# Supplementary Note: Sequence changes in a nanobody against a DUF1566 domain-containing protein

## Target, site and starting design

The target is a DUF1566 domain-containing protein from Burkholderiales; the sequence used may be one domain of it. The binder is a nanobody, and both chains are numbered sequentially from their first residue.

Target sequence: MQQVQIPPLAEGEVYVCSVGDRRGELTHLILLPGDNERASQPDQQKWAEEIKGGDLPTLAEHALMREHCPEEFKDAVYWSKRNDGDGFAWSTDFGSGIQYCDDEDDNFRARRVRRFKG

Starting nanobody sequence: QVQLVESGGGLVQAGGSLRLSCVVSGSISNVYSMGWYRQAPGKQRELVAAISDSGSTKYVDSVKGRFTISKDNAKKTVYLQMNSLKPEDTADYFCNLKYKGDPLEMVWGQGTQVTVSS

Predicted structure:
């Protein structure tokens, strides 16, 4: 049985899972420490990028984290990386699991991730 | 405890009109955004229209010119006037309020079905 190679984790980081694409390439999803106070989606994106390699999660990554590490999130709405560029962006309600398109200027929480190929 | 009650949904032929109403039981003093969202079978819930506490409005492109959001703060009611309805407008429509500050972040209604027949 082949074992997945996981990068060393810094203090407070949480390994979420590894996702293979159609070519068999794995991406490892790492949840970074911090749960930011409510702000607009663009401000949360800037906050996420303050850590090298940091980024907001995709909607799919939110679903994976809600499945694998729900304890790492509050019962609240969190901004995702998806911004359509027309004043709308997407979020996940971690209490219900509902994902929806909203005004990018709405104030929601965020957590940030980093991704590692390998 | 805040509750939202939607009404005005139903079956309508293409080209027709409906007016949705959402009555709020509870305080609206800390609400910064009131909105209508829709969810068709097999699709994610999406913002249709929003109105801020100052009266500024925002619409998704597919409904601009056809739908009008409005509010009556004295009646604690949010409206969605839907004109020139199309079959692709068929969905469950949900009212939503977003609040400033903690702990209350947002509240959803239970929804009202709109079905547009060709």
């Amino acid at each position: 049985m082949q074992q997945v190679q996981i990068p060393p984790l810094a203090e407070g980081e949480v390994y979420v899972c590894s996702v293979g694409d159609r070519r068999g390439e794995l991406t490892h999803l790492i949840l970074l420490p911090g749960d930011n106070e409510r702000a607009s989606q663009p401000d949360q994106q800037k906050w996420a990028e303050e850590i090298k390699g940091g980024d907001l999660p995709t909607l799919a990554e939110h679903a994976l984290m809600r499945e694998h590490c729900p304890e790492e999130f509050k019962d609240a709405v969190y901004w995702s990386k998806r911004n359509d560029g027309d004043g709308f962006a997407w979020s996940t309600d971690f209490g219900s699991g509902i994902q929806y398109c909203d005004d990018e200027d709405d104030n929601f929480r965020a957590r940030r991730v980093r991704r590692f190929k390998g | 405890q805040v509750q939202l009650v939607e009404s005005g949904g139903g079956l309508v032929q293409a080209g027709g009109s409906l007016r949705l109403s959402c009555v709020v039981s509870g305080s609206i003093s800390n609400v910064y955004s009131m909105g209508w969202y829709r969810q068709a079978p097999g699709k994610q819930r999406e913002l249709v229209a929003a109105i801020s506490d100052s009266g500024s409005t925002k619409y998704v492109d597919s409904v601009k010119g056809r739908f009008t959001i409005s509010k009556d703060n004295a009646k604690k009611t949010v409206y969605l006037q839907m004109n020139s309805l199309k079959p692709e407008d068929t969905a469950d429509y949900f009212c939503n309020l977003k609040y400033k500050g903690d702990p209350l972040e947002m509240v959803w209604g239970q929804g009202t079905q709109v079905t547009v027949s060709s």

All structures and binding effects described here are plausible computed predictions, not measurements.

The site on the target is strongly acidic. Asp102, Asp103, Glu104, Asp105 and Asp106 run consecutively, with Tyr100, Phe88 and Phe108 offering aromatic surface nearby. Val77 adds a greasy patch, and Arg38 is a lone positive charge at one edge. In the starting model, the binder's Lys58 (CDR2) and Lys98 (CDR3) pair with target acids, while its Asp102 and Glu105 (both CDR3) lie near target Arg38. Each variant below is compared with the parent sequence, meaning the best design up to that point.

## Lys100 to Ile and Met106 to Arg

Both replacements fall in CDR3 of the starting design, which is the first parent sequence. Lys100 makes only marginal contact with target Arg38, and Met106 packs against target Val77, Tyr100 and Phe108.

Predicted binding change for Lys100 to Ile with Met106 to Arg: a large increase. The variant becomes the new parent sequence. Ile100 has no lasting target contact, whereas Arg106 stays against Tyr100 and forms a salt bridge with target Asp102. A positive charge plausibly suits this acidic surface better than methionine, although the two replacements are not separated.

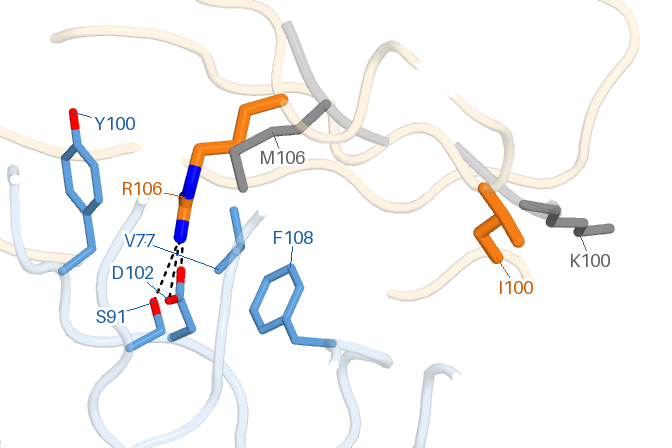
Close-up of Met106 to Arg and Lys100 to Ile, with old side chains gray, new ones orange, and target Val77, Ser91, Tyr100, Asp102 and Phe108 blue. Here and below, any dashes link polar atoms that lie close in one sampled model; a bond that most other predictions lack is treated as absent in the text.

## Ser33 to Asn, Lys58 to His and Glu105 to Gln

Ser33 (CDR1) sits at the margin of target Asp106. Lys58 forms a salt bridge with target Asp103, hydrogen-bonds to the backbone of Gly87 and packs on Phe88. Glu105 pairs with target Arg38, hydrogen-bonds to the backbone of Val77 and packs along Ala76.

The predicted outcome of the three replacements is a large loss of binding to the target, and the parent sequence stands. The binder settles in a different pose: His58 hydrogen-bonds to target Asp84 and Asp86, Asn33 has only fringe contacts, and Gln105 has no steady partner. Neutral Gln105 cannot form a salt bridge with Arg38, a likely contributor.

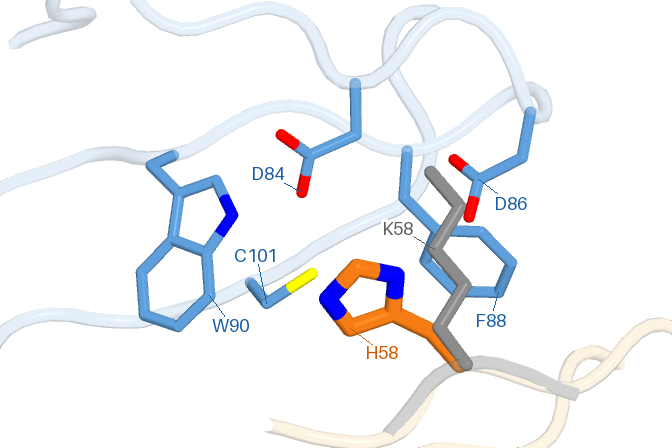
Close-up of Lys58 to His, with the old binder laid onto the new pose and target Asp84, Asp86, Phe88, Trp90 and Cys101 shown.

## Tyr59 to Phe and Glu105 to Asn

Tyr59 (CDR2) only grazes target Phe88. Glu105 holds the salt bridge with target Arg38 and the hydrogen bond to the Val77 backbone.

The Tyr59 to Phe, Glu105 to Asn variant shows much poorer predicted binding and is not carried forward. The model gives no reliable placement, so new contacts cannot be read. Asn105 is uncharged, and losing the pairing with Arg38 is a reasonable suspect.

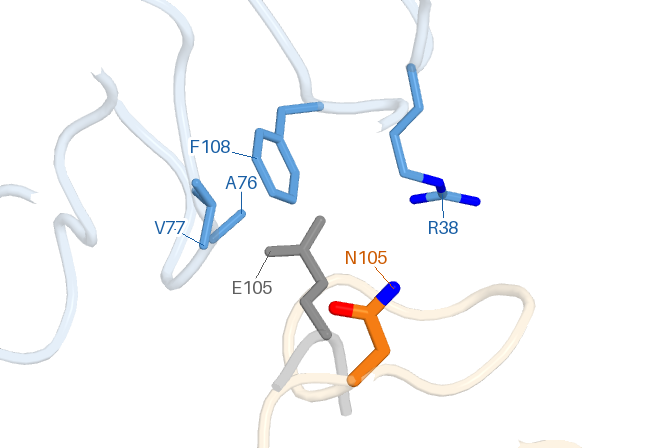
Close-up of Glu105 to Asn beside target Arg38, Ala76, Val77 and Phe108.

## Lys58 to Arg and Glu105 to Gln

Lys58 bridges to target Asp103 and reaches the backbone of Gly87; Glu105 again pairs with target Arg38.

As a result of Lys58 to Arg with Glu105 to Gln, affinity toward the target is predicted to be lost by a wide margin. The parent sequence is retained. The binding pose is too uncertain to interpret. Arg58 keeps the positive charge, so the neutral Gln105 is the easier change to suspect, but the variant does not isolate either one.

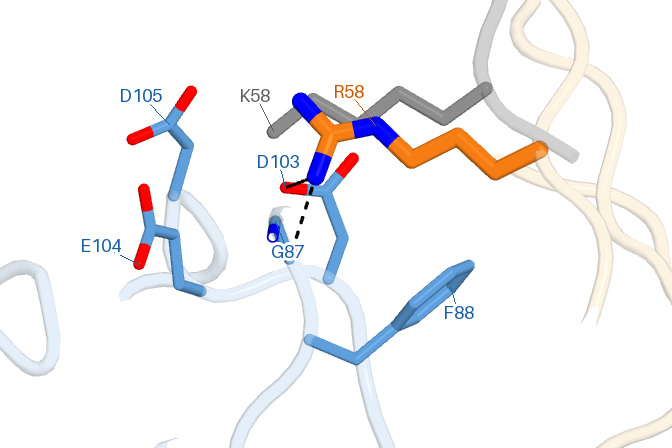
Close-up of Lys58 to Arg near target Gly87, Phe88, Asp103, Glu104 and Asp105.

## Tyr99 to Arg, Glu105 to Asp and Arg106 to Met

Tyr99 (CDR3) has no lasting target contact. Glu105 pairs with target Arg38, and Arg106 packs on target Tyr100 while bridging to Asp102.

Predicted binding change for the three replacements: a large decrease. The parent sequence remains in place. No trustworthy pose emerges. Met106 gives up the charge that faces target Asp102, which may matter here; Asp105 at least preserves the negative charge.

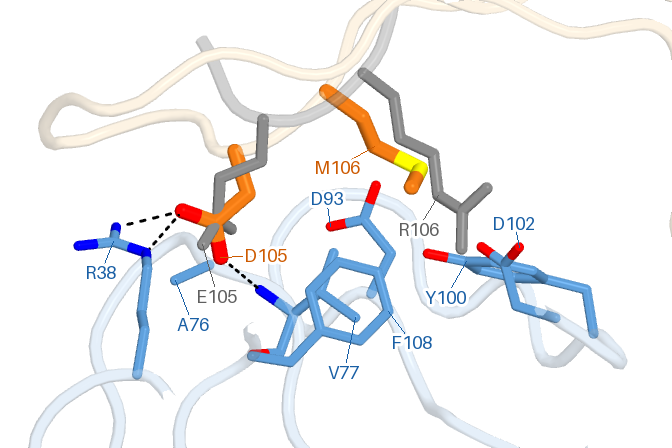
Close-up of Arg106 to Met and Glu105 to Asp, with target Arg38, Ala76, Val77, Asp93, Tyr100, Asp102 and Phe108.

## Tyr32 to Gln, Tyr59 to Phe and Glu105 to Asp

Tyr32 (CDR1) has no steady target contact in the parent sequence, and Tyr59 only grazes Phe88. Glu105 holds its salt bridge with target Arg38 and its hydrogen bond to the Val77 backbone.

The predicted outcome of this triple replacement is a gain in binding to the target, and the variant becomes the parent sequence. Gln32 packs on target Asn107 and hydrogen-bonds to its backbone. Asp105 keeps both polar contacts of Glu105 and also packs on Phe108, while Phe59 remains peripheral. Unchanged Ser33 gains a hydrogen bond to target Asp106. The new polar contacts of Gln32 may help, but the credit cannot be divided.

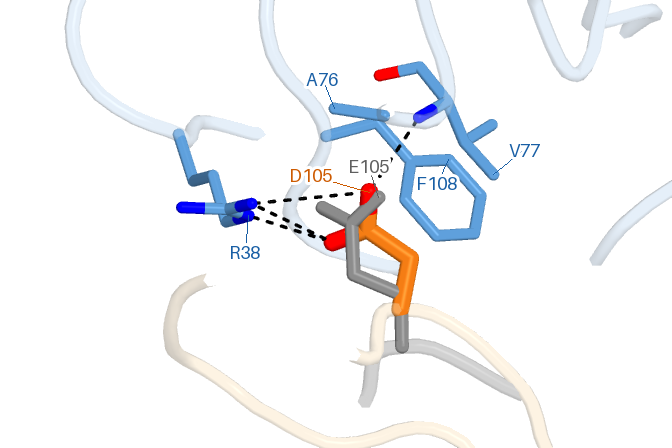
Close-up of Glu105 to Asp beside target Arg38, Ala76, Val77 and Phe108.

## Ser33 to Glu and Phe59 to Asn

Ser33 now hydrogen-bonds to target Asp106, and Phe59 lies at the edge of Phe88.

The Ser33 to Glu, Phe59 to Asn variant shows much poorer predicted binding, so the parent sequence is kept. Its placement on the target is unresolved. Glu33 would bring a negative charge toward Asp106, and repulsion between like charges is a likely problem.

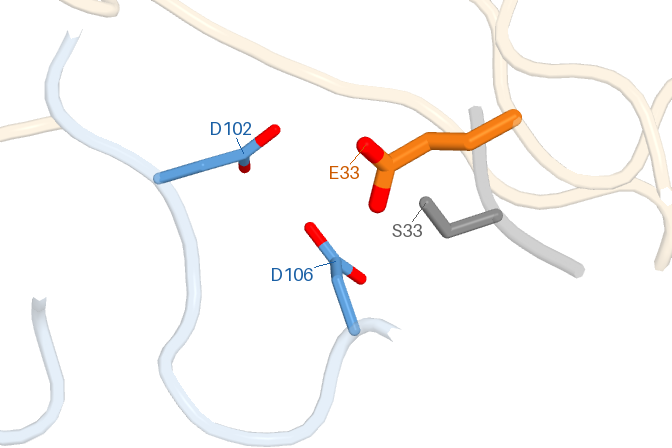
Close-up of Ser33 to Glu near target Asp102 and Asp106.

## Ser33 to Arg, Asp102 to Trp and Arg106 to Leu

Ser33 hydrogen-bonds to target Asp106, and the binder's Asp102 forms a salt bridge with target Arg38. Arg106 packs on target Tyr100, bridges to Asp102 and hydrogen-bonds to Ser91.

As a result of these replacements, affinity toward the target is predicted to be largely lost, and the variant is set aside. No dependable pose is available. Leu106 cannot pair with target Asp102, which probably contributes, though three changes arrive together.

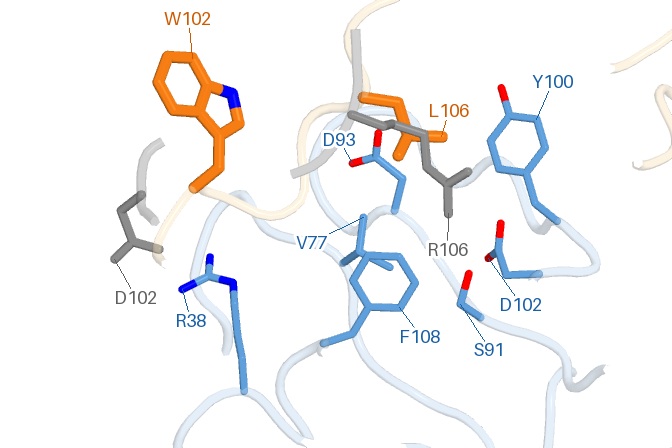
Close-up of Arg106 to Leu and Asp102 to Trp, laid onto the earlier design's pose, with target Arg38, Val77, Ser91, Asp93, Tyr100, Asp102 and Phe108.

## Phe59 to Lys, Asp102 to Asn and Asp105 to Asn

Phe59 touches target Phe88 only lightly. The binder's Asp102 and Asp105 both pair with target Arg38, and Asp105 also hydrogen-bonds to the Val77 backbone and packs on Ala76, Val77 and Phe108.

Predicted binding change for the three replacements: a large decrease. The parent sequence is unchanged. The model does not settle on a clear pose. Asn105 lacks the charge needed for a salt bridge with Arg38, a probable part of the loss.

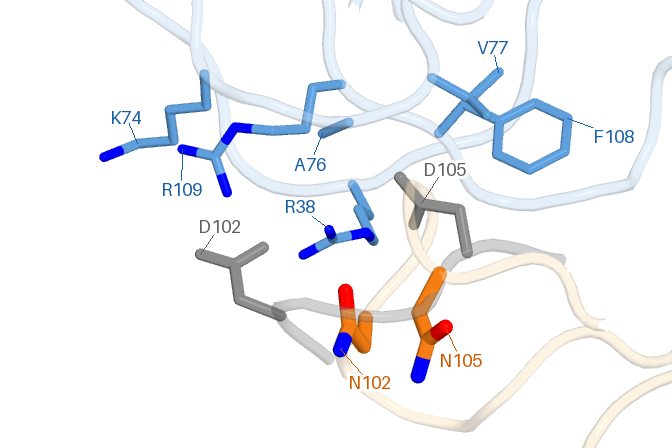
Close-up of Asp105 to Asn and Asp102 to Asn, laid onto the earlier design's pose, with target Arg38, Lys74, Ala76, Val77, Phe108 and Arg109.

## Lys58 to Glu and Phe59 to Ile

Lys58 now pairs with both Asp103 and Asp105 of the target, besides reaching the Gly87 backbone and packing on Phe88. Phe59 remains peripheral.

The predicted outcome of Lys58 to Glu with Phe59 to Ile is a large loss of binding to the target, and the parent sequence stays. The pose cannot be assigned with confidence. Glu58 replaces an attractive charge with a repulsive one near two target acids, the likeliest cause.

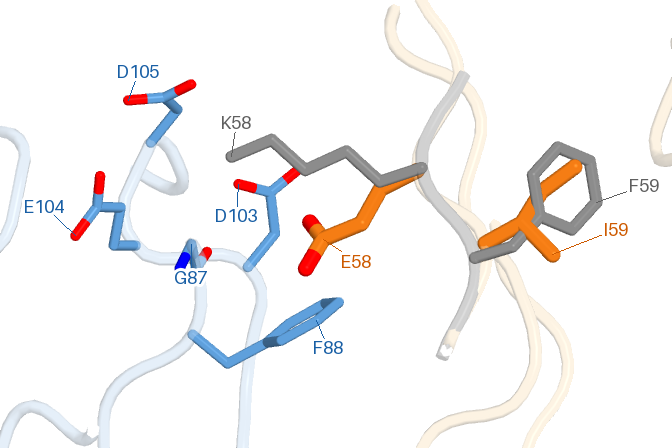
Close-up of Lys58 to Glu and Phe59 to Ile, laid onto the earlier design's pose, with target Gly87, Phe88, Asp103, Glu104 and Asp105.

## Phe59 to Thr and Asp102 to Tyr

Phe59 has its slight contact with target Phe88, and the binder's Asp102 forms a salt bridge with target Arg38.

The Phe59 to Thr, Asp102 to Tyr variant shows better predicted binding and becomes the parent sequence. Thr59 keeps only the slight contact with Phe88, and Tyr102 has no lasting target contact. The salt bridge from position 102 is gone, so the contacts do not explain the gain.

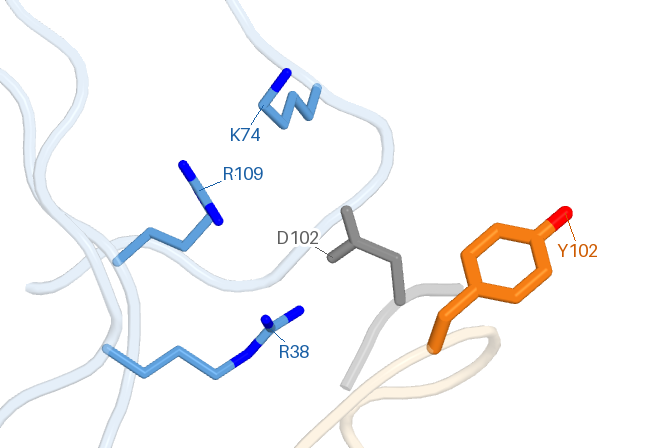
Close-up of Asp102 to Tyr near target Arg38, Lys74 and Arg109.

## Lys58 to Met and Lys98 to Tyr

Lys58 pairs with target Asp103 and Asp105. Lys98 pairs with target Asp102 and Asp106 and packs on Phe108.

As a result of Lys58 to Met with Lys98 to Tyr, affinity toward the target is predicted to be lost by a large margin; the parent sequence is retained. Met58 packs on Phe88 and Cys101, and Tyr98 keeps Phe108. The pose shifts, and Gln32 loses its contacts with Asn107. Neither new side chain carries the positive charge that matched the target's acids, which plausibly outweighs the added packing.

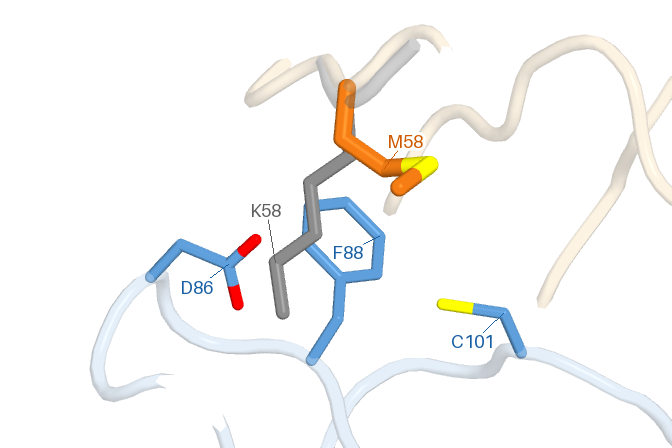
Close-up of Lys58 to Met, with the old binder laid onto the new pose and target Asp86, Phe88 and Cys101 shown.

## Ser33 to Leu, Gly101 to Tyr and Arg106 to Gln

Ser33 hydrogen-bonds to target Asp106, Gly101 (CDR3) lies at the fringe of Arg38, and Arg106 engages target Ser91, Tyr100 and Asp102.

Predicted binding change for the three replacements: a large decrease. The variant is not adopted. The binder takes up a different pose in which Leu33 packs on Phe88 and Cys101, while Tyr101 and Gln106 find no steady partner. Loss of the charge at position 106 is one plausible factor among three changes.

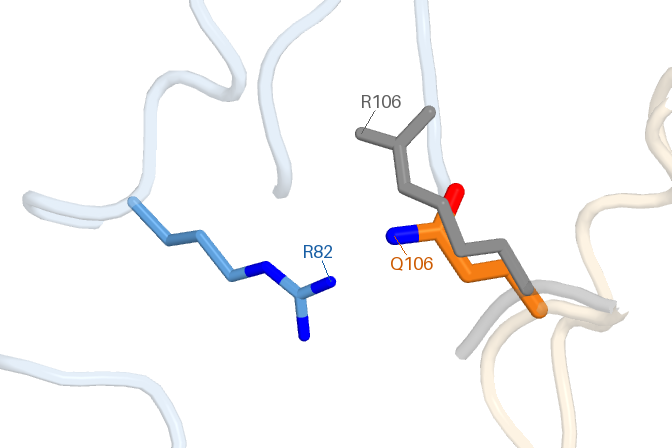
Close-up of Arg106 to Gln, with the old binder laid onto the new pose and target Arg82 shown.

## Gly101 to Asp and Arg106 to Met

Gly101 has marginal contact with target Arg38; Arg106 bridges to target Asp102, packs on Tyr100 and hydrogen-bonds to Ser91.

The predicted outcome of Gly101 to Asp with Arg106 to Met is a loss of binding to the target, and the parent sequence stands. Met106 packs on Val77, Tyr100 and Phe108, but Asp101 gains no lasting contact and the binder's Arg45 no longer packs on Tyr100. The greasy contacts of Met106 apparently do not replace the lost charge pairing.

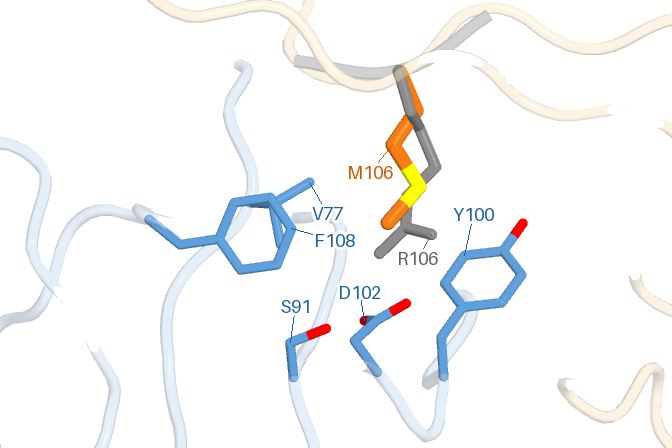
Close-up of Arg106 to Met beside target Val77, Ser91, Tyr100, Asp102 and Phe108.

## Lys98 to Ile, Ile100 to Val and Arg106 to Lys

Lys98 bridges to target Asp102 and Asp106, Ile100 only brushes Asn107, and Arg106 engages Ser91, Tyr100 and Asp102.

The variant carrying these three replacements shows much poorer predicted binding, leaving the parent sequence in place. Ile98 keeps only Phe108, and Val100 has no steady contact. Lys106 retains the Asp102 salt bridge but not the contacts with Tyr100 and Ser91. Uncharged Ile98 cannot pair with the target's acids, a likely contributor.

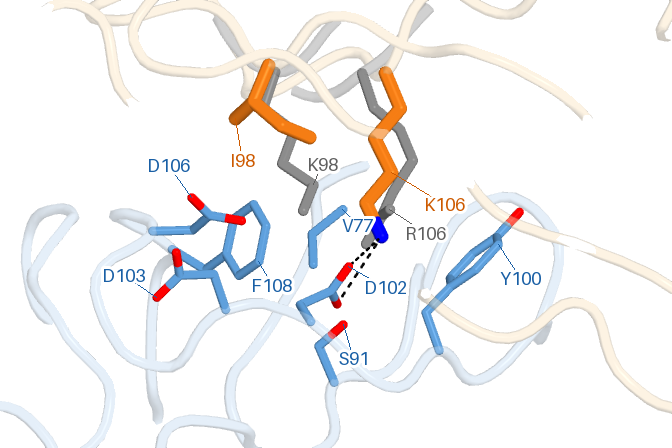
Close-up of Arg106 to Lys and Lys98 to Ile, with target Val77, Ser91, Tyr100, Asp102, Asp103, Asp106 and Phe108.

## Gln32 to Asp and Thr59 to Val

Gln32 hydrogen-bonds to target Asn107, including its backbone, and packs on Asp106 and Asn107. Thr59 remains at the edge of Phe88.

As a result of Gln32 to Asp with Thr59 to Val, affinity toward the target is predicted to be lost, and the parent sequence is kept. Asp32 preserves the hydrogen bonds to Asn107 but places a negative charge close to Asp106. That repulsion is the probable reason, since Val59 contacts the target as slightly as Thr59 does.

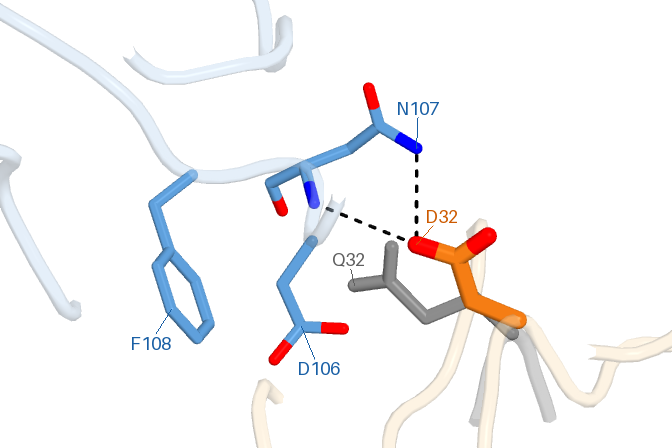
Close-up of Gln32 to Asp near target Asp106, Asn107 and Phe108.

## Final design

The best design is the variant that introduces Thr59 and Tyr102. Relative to the start it carries Gln32, Thr59, Ile100, Tyr102, Asp105 and Arg106, and its predicted binding is far better.

Final nanobody sequence: QVQLVESGGGLVQAGGSLRLSCVVSGSISNVQSMGWYRQAPGKQRELVAAISDSGSTKTVDSVKGRFTISKDNAKKTVYLQMNSLKPEDTADYFCNLKYIGYPLDRVWGQGTQVTVSS

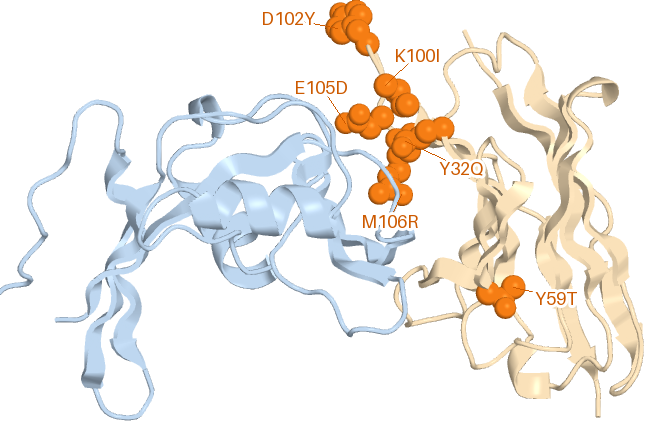
The whole final complex, with the target pale blue, the binder pale orange, and side chains that differ from the start as orange spheres.

## What this target wants from a binder

The predictions favor positive side chains facing the acidic stretch. Binder positions 58, 98 and 106 carry this part of the interface, as Lys58, Lys98 and Arg106. Every variant that replaces one of these three falls, although each also carries other changes. At position 106 the predictions favor arginine over methionine, leucine, glutamine and lysine; lysine's failure, alongside Ile98, hints that charge alone may not suffice.

Position 105 calls for an acid to pair with target Arg38. Aspartate and glutamate both appear in favored designs, whereas every variant with asparagine or glutamine there falls. The acid at position 102 is dispensable: tyrosine is accepted there without a direct contact.

Position 32 favors a neutral polar side chain, glutamine, beside Asn107. Position 33 is best left as small serine; asparagine, glutamate, arginine and leucine all occur in losing combinations. Position 59 is peripheral, and its tolerance for tyrosine, phenylalanine and threonine suggests a minor role.

The main things to avoid are negative charges facing the target's acids, and neutral or greasy replacements for the residues that pair with them. Extra packing does not appear to compensate. Because the replacements are always tested in groups, these preferences remain inferences about positions, not isolated effects.